# A nanobody against a bacterial DUF3579 domain

The binder covers a largely helical face of a bacterial DUF3579 domain-containing protein. Aromatic and aliphatic side chains fill the middle of this surface, with arginines beside them and short strands along one edge.

Target sequence: MHFRYLIESVTKSGARFRPSDWIDRLASWDATFDLHRLVFSDRLHPASLDGQKVLAIEPELQTQNPAMFDSVLQFVERNNLKIHIQYDDGRLEDYVPPSASVDTQADI

Starting nanobody (VHH): QVQLVETGGGLVQPGGSLKLSCAASGSTSSIIDTGWYRQAPGKQRELVATMFSNGATASEDSVKGRFTISRDNAKNTVYLQMNSLKPEDTAVYYCNAFVFYYDLRDYWGQGTQVTVSS

Co-folded model of the target and the binder:
């Protein structure tokens, strides 16, 4: 079953992060230029959830560009943004970050 | 750190032209897009045109056909060619760099005044 990550421009506490202009702008990082226009990739692209613009990350981004995938996920965690897993049938689950994310505190 | 310096503003008659420059320096390799914004007195800052890192461009509808954004990569400079200027184009024009390096940052220039007046 295929799935994707959906990132909202809203924190987990419900606060608005910033105007949603950042979604198209960040998605343009993986975009191409085709026929005189910006074409968003299949891996990192704007999407809609309940009428609101969100950033979609497809699982292929992690395999095809792991550095970009990791940096976007770190950005989500740093800003405490709401993130979901959406399955092919449209069902949503809350994303739970890996608990093994922090060996970095050892360097003081 | 990205530093942006705008030049090219001035006073011009309606129907005239100006070319704005935005020179970027510092850690410019992490810039995702460079944009021109403008702010007229008593109004909110609004996007005018965007240059994406892959070379794609976009312009606001109110300036399409009149303003053209371009880039010289050797000089790390983005330009805004403004033609057929109207009094409603009067504003301070700001350059913005959208940078992503494990977080989002916007860098802004100081602005350059454009005045269109008879």
């Amino acid at each position: 079953m295929h799935f994707r990550y959906l990132i909202e421009s809203v924190t987990k506490s419900g606060a608005r992060f910033r105007p949603s202009d950042w979604i198209d702008r960040l998605a343009s990082w993986d975009a191409t230029f085709d026929l005189h226009r910006l074409v968003f990739s299949d891996r990192l692209h704007p999407a809609s959830l309940d009428g609101q613009k969100v950033l979609a990350i497809e699982p292929e981004l992690q395999t095809q560009n792991p550095a970009m995938f990791d940096s976007v996920l770190q950005f989500v965690e740093r800003n405490n943004l709401k993130i979901h897993i959406q399955y092919d049938d449209g069902r949503l689950e809350d994303y739970v970050p890996p608990s093994a994310s922090v060996d970095t505190q050892a360097d003081i | 750190q990205v530093q942006l310096v705008e030049t090219g503003g001035g006073l011009v008659q309606p129907g005239g032209s100006l070319k704005l420059s935005c020179a970027a320096s510092g850690s410019t390799s992490s810039i995702i897009d460079t944009g021109w914004y403008r702010q007229a007195p008593g109004k909110q800052r609004e996007l005018v045109a965007t240059m994406f890192s892959n070379g794609a461009t976009a312009s606001e509808d109110s300036v399409k056909g009149r303003f053209t954004i371009s880039r010289d990569n050797a000089k790390n400079t983005v330009y805004l060619q403004m033609n057929s200027l109207k009094p409603e184009d009067t504003a301070v024009y700001y350059c913005n760099a959208f940078v992503f390096y494990y977080d989002l940052r916007d860098y802004w220039g100081q602005g350059t005044q454009v005045t269109v007046s008879s």

Everything said here about structure and binding comes from computational prediction, not measurement. Numbering runs sequentially along each chain and follows no antibody scheme.

## The hydrophobic patch and the strand edge

The first variant changes F to M at position 100, in CDR3, where the phenylalanine rests on target L26, W29, S71, V72 and F75. It is predicted to bind about as well as the starting design, which remains the current lead. Methionine keeps L26, W29 and F75 but loses S71 and V72, while binder I32 and L104 pick up target L26. The patch appears not to require an aromatic ring.

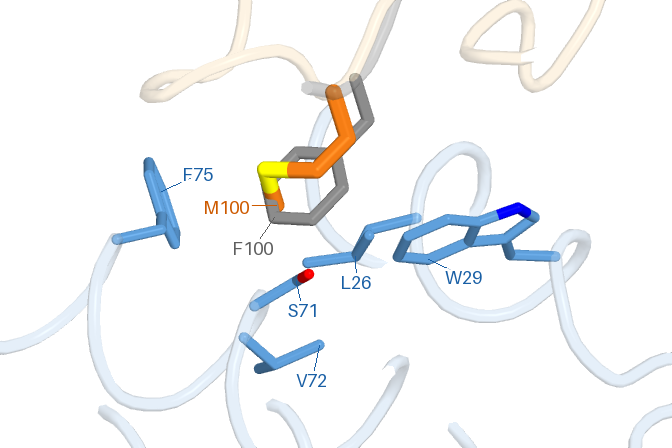
F to M at position 100 beside target L26, W29, S71, V72 and F75, with the old side chain gray, the new one orange and target residues blue. Dashes in these pictures mark polar contacts in a single prediction; a bond that most other predictions lack is treated as absent in the text.

In CDR2, N to V at position 54 replaces an asparagine that hydrogen-bonds to the backbone of target A31 and T32. Predicted binding improves, and this variant becomes the current lead. Valine only grazes target S28, A31, T32, F33 and L38, so contacts do not explain the gain. A nonpolar group may simply cost less to shield from water here.

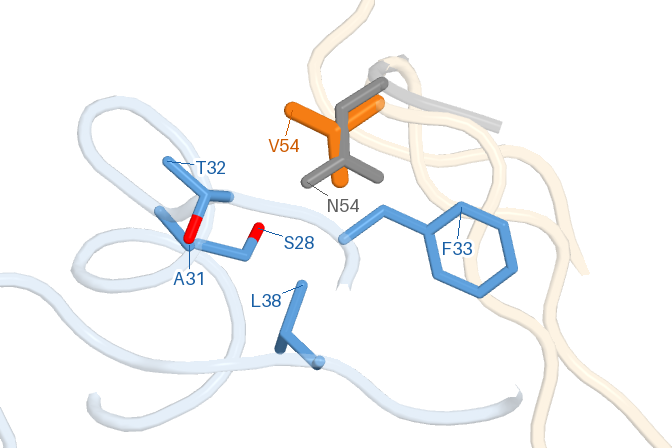
N to V at position 54, with target S28, A31, T32, F33 and L38.

Two mutations come together next: G to A at position 55, which brushes target F33, and F to P at position 100, on the hydrophobic patch. According to the prediction, this variant binds far worse than the current lead. No reliable pose emerges. Either mutation could distort its loop, and their effects cannot be separated.

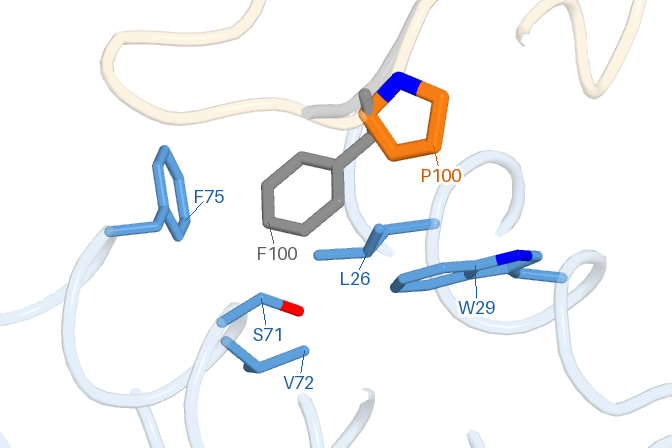
F to P at position 100, overlaid on the earlier pose, with target L26, W29, S71, V72 and F75.

A to G at position 56 removes a methyl group that lies against target F33 and L38. The mutation compromises predicted affinity and is dropped. Glycine barely reaches F33, and across the interface binder F100 loses target V72 and binder Y102 loses target S71. The methyl probably helps seat this version of the binder.

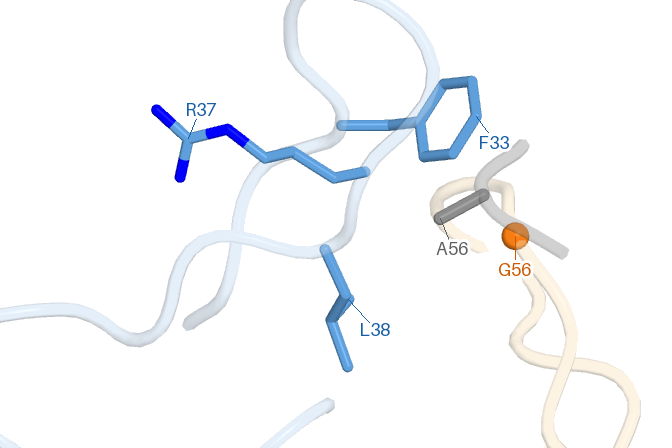
A to G at position 56, with target F33, R37 and L38.

## Around target W22 and R25

The binder is next changed by F to V at position 98, whose ring lies on target W22 and R25. What follows is a large predicted impairment, with no dependable pose. Valine is probably too short, and lacks the flat face that stacks well against arginine.

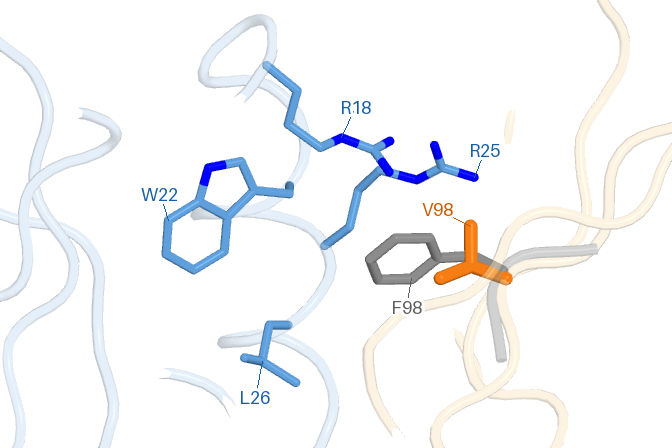
F to V at position 98, overlaid on the earlier pose, with target R18, W22, R25 and L26.

D to Y at position 106 replaces an aspartate that forms salt bridges with target R18 and R25. With the current lead as the baseline, it sharply lowers computed affinity. The pose shifts: the tyrosine settles on target P19 and W22, binder Y37 meets target P19 and D21, and binder F100 loses target L26 and V72. The new packing seems a poor trade for the charge pairing.

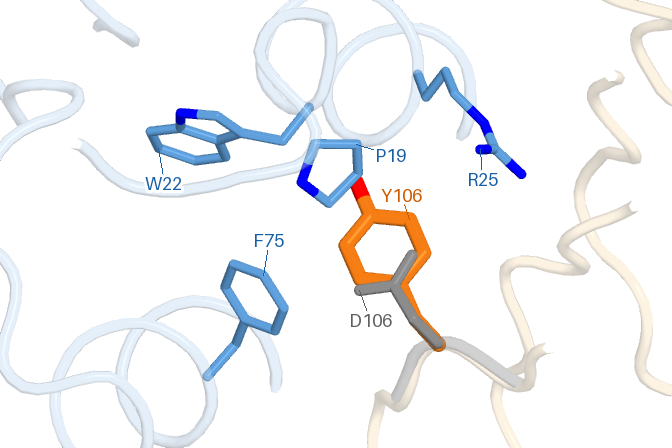
D to Y at position 106, with the old binder overlaid on the new pose and target P19, W22, R25 and F75.

## Across the CDR loops

One variant pairs V to L at position 54, in light contact around target A31, with Y to D at position 102, which packs against target S71 and Q74. It is predicted to be a much weaker binder than the current lead. Leucine only skims A31, and binder A56 loses target L38. The aspartate gains a salt bridge and a backbone hydrogen bond with target R78. Lost tyrosine packing may outweigh these, but neither mutation is tested alone.

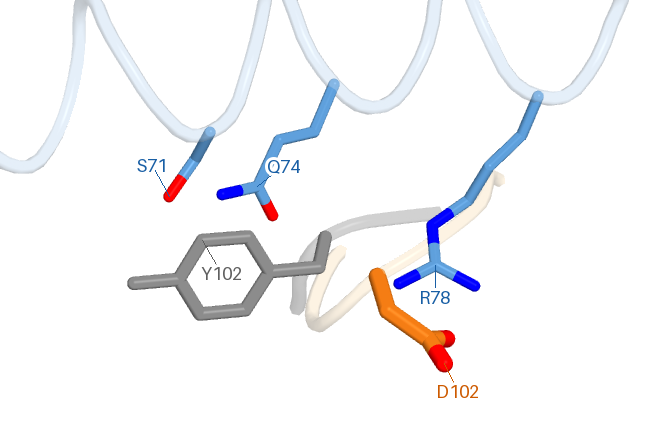
Y to D at position 102, with target S71, Q74 and R78.

Another combines F to Q at position 98, on target W22 and R25, with L to W at position 104, on target W22 and F75. Predicted binding is greatly weakened, and the model cannot place the binder with confidence. Losing the ring at 98 would fit the valine result, though a bulky tryptophan could also crowd the site.

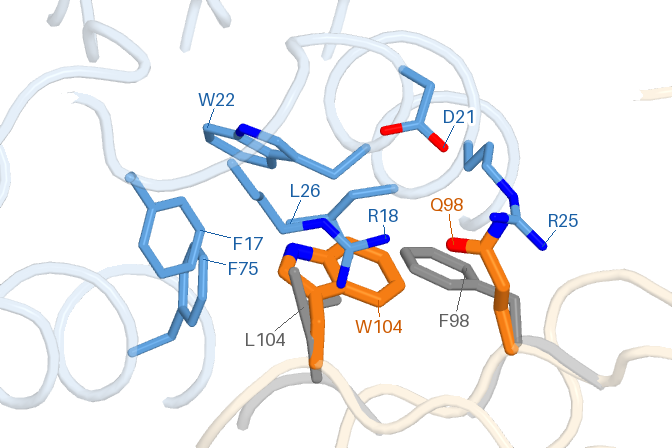
L to W at position 104 and F to Q at position 98, overlaid on the earlier pose, with target residues including F17, W22, R25 and F75.

G to V at position 55 adds a side chain where the binder just grazes target F33. According to the prediction, the variant binds worse than the current lead. The contact stays marginal, so the cause may lie within CDR2, where glycine permits backbone angles that valine resists.

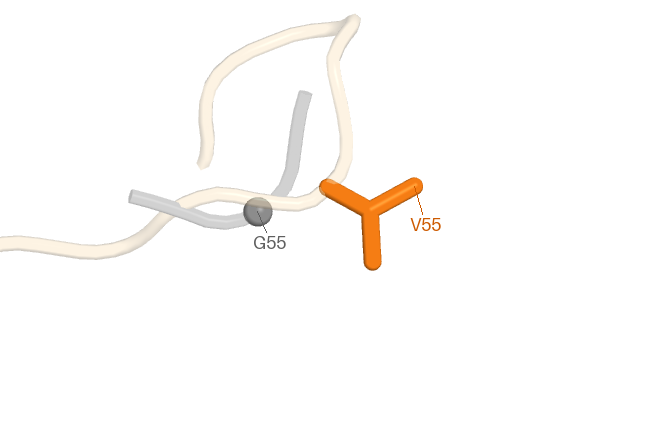
G to V at position 55, with no target residue near enough to draw.

Y to W at position 102 enlarges the ring lying on target S71 and Q74. This mutation reduces modelled affinity. Tryptophan packs on target R78 instead, as does binder D103. Like aspartate, it gives up S71 and Q74, suggesting that R78 is no substitute for them.

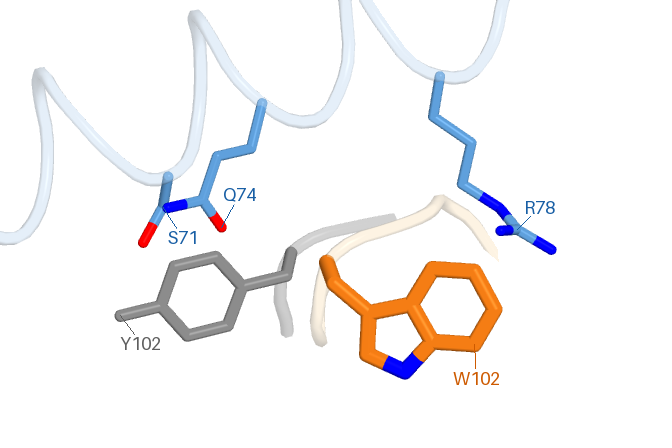
Y to W at position 102, with target S71, Q74 and R78.

CDR1 is changed by I to Y at position 32, which touches target W29, and D to Y at position 33, which pairs with target R25. The predicted result is severe impairment, without a credible pose. Added bulk or the missing negative charge could be responsible.

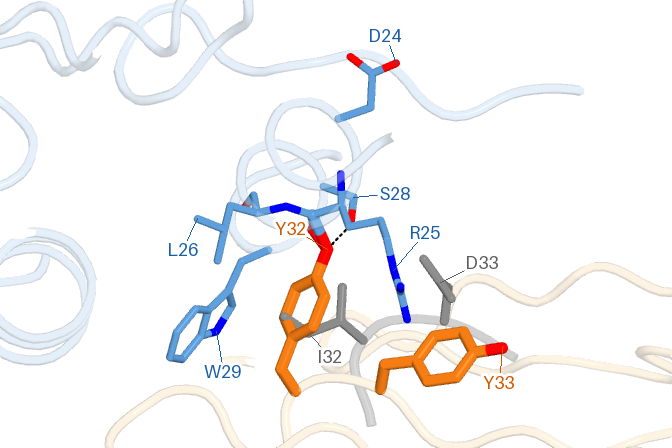
I to Y at position 32 and D to Y at position 33, with target D24, R25, L26, S28 and W29.

G to I at position 55 again replaces the glycine at the fringe of target F33. Relative to the current lead, it lowers predicted affinity steeply. Isoleucine makes no more contact than glycine did. As with valine, the loop seems unsuited to a side chain that branches next to the backbone.

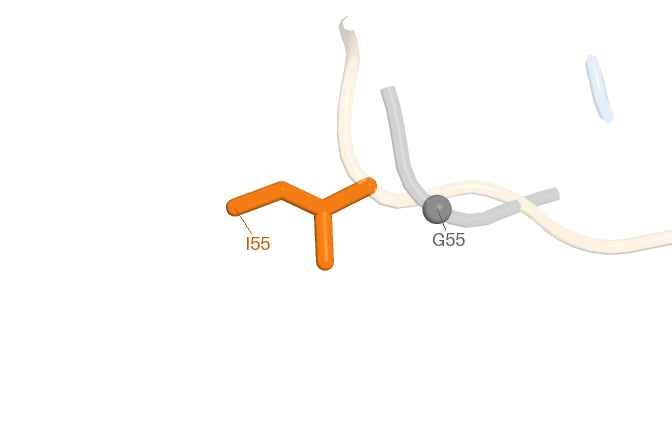
G to I at position 55, with no target residue near enough to draw.

## Target W29 and its neighbors

F to I at position 100 swaps the ring on target L26, W29, S71, V72 and F75 for a branched aliphatic group. The variant is a stronger predicted binder and becomes the current lead. Isoleucine keeps all of these but L26, which binder I32 takes up. Binder S53 now reaches target W29 and binder V54 reaches target T32, although some CDR3 contacts lapse, including F98 with target W22. A compact side chain may let the loops settle closer while retaining the S71 and V72 contacts that methionine lost.

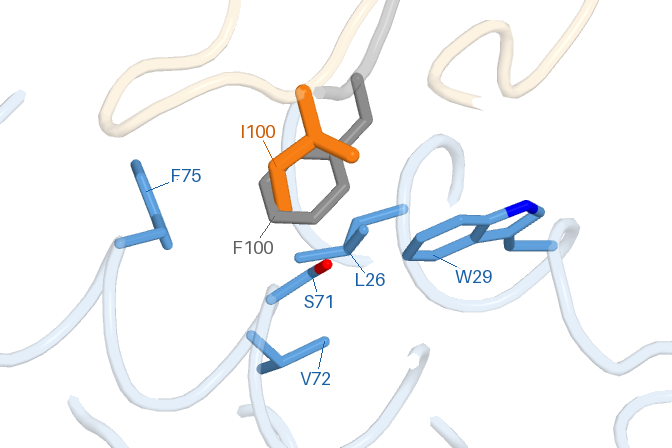
F to I at position 100, with target L26, W29, S71, V72 and F75.

A to G at position 56 returns in this background, where the alanine packs only on target F33. Predicted binding is essentially unchanged, and the current lead stands. Glycine hardly touches F33, but binder F52 gains that contact, perhaps compensating. Alanine had also already lost target L38, so there may be less to give up than before.

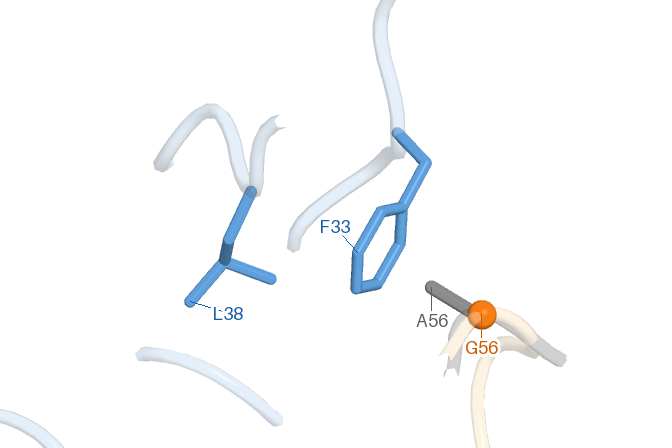
A to G at position 56, with target F33 and L38.

The next variant combines V to L at position 54, on target A31 and T32, with A to G at position 56, on target F33. According to the prediction, it binds better than the current lead, and both mutations are carried forward. Leucine packs on target D30 and A31, binder S53 hydrogen-bonds to the backbone of target W29, and binder I100 gains target L26. Since glycine alone was neutral, the gain probably comes from leucine's longer reach, possibly helped by a freer loop. Leucine's earlier poor showing came with D102 and a different background.

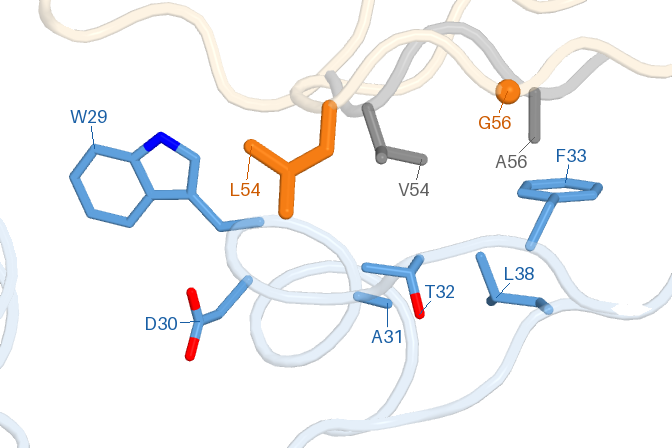
V to L at position 54 and A to G at position 56, with target W29, D30, A31, T32, F33 and L38.

## Along CDR3

Y to H at position 101 alters a residue with no stable target contact. The mutation leaves predicted affinity about the same and is not kept. Histidine finds no steady partner either, which probably explains the indifference, although binder I100 loses target L26.

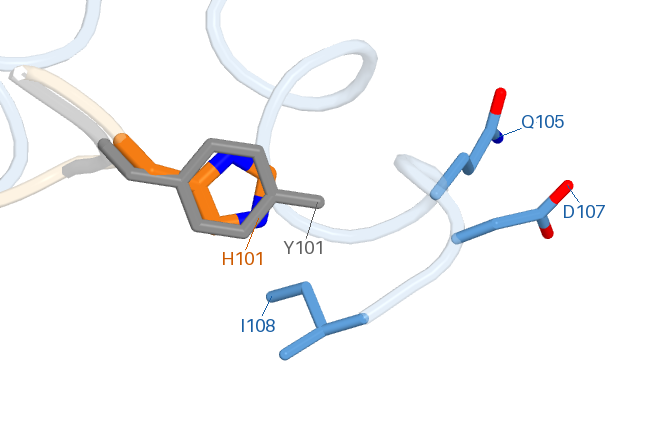
Y to H at position 101, with target Q105, D107 and I108.

The binder is changed by D to Q at position 106, where the aspartate pairs with target R25. Predicted binding falls drastically, and no trustworthy pose is found. Glutamine is polar but neutral, so together with tyrosine it points to a need for negative charge.

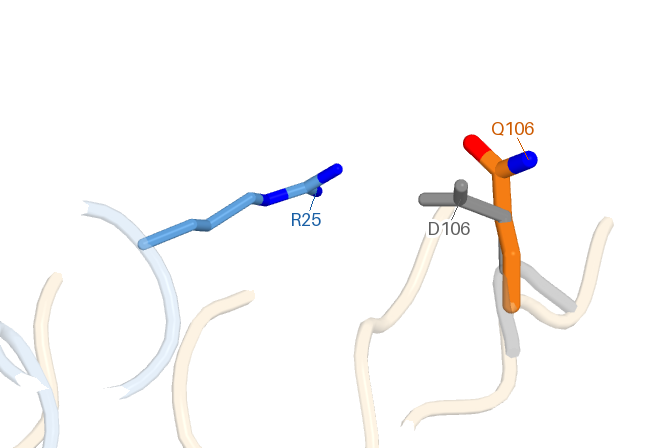
D to Q at position 106, overlaid on the earlier pose, with target R25.

## What the target wants

The best design carries N to L at position 54, A to G at position 56 and F to I at position 100. It has a confidently modelled interface and is predicted to bind far better than the starting nanobody.

Final sequence: QVQLVETGGGLVQPGGSLKLSCAASGSTSSIIDTGWYRQAPGKQRELVATMFSLGGTASEDSVKGRFTISRDNAKNTVYLQMNSLKPEDTAVYYCNAFVIYYDLRDYWGQGTQVTVSS

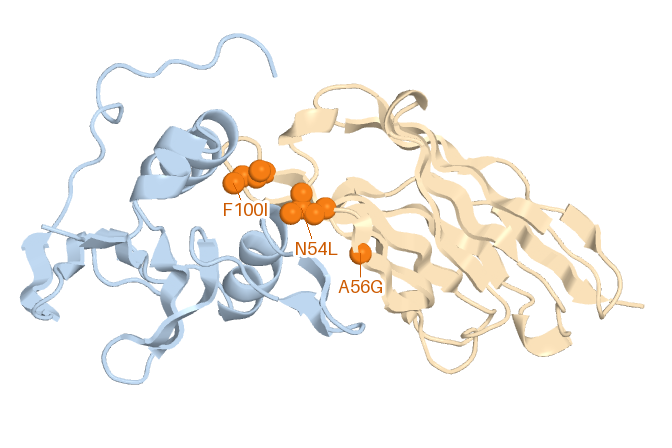
The final complex, with the target pale blue, the binder pale orange and the side chains that differ from the start as orange spheres.

The predictions favor a binder that surrounds target R25, using acids at 33 and 106, a hydrogen bond from N96 and an aromatic ring at 98. Single mutations support the acid at 106 and the ring at 98 most directly. On the patch formed by target L26, W29, V72 and F75, they favor a compact, branched hydrophobe at binder position 100, flanked by I32 and L104. At the strand edge, they favor binder F52 on target F33 and L38, and an aliphatic side chain at 54 against target A31. Tyrosine is the best residue tried at 102, near target Q74.

The predictions argue against neutralizing binder position 106, shrinking 98, or replacing G55 with valine or isoleucine. Position 101 tolerates histidine, while glycine at 56 depends on the rest of the design and should be judged with it.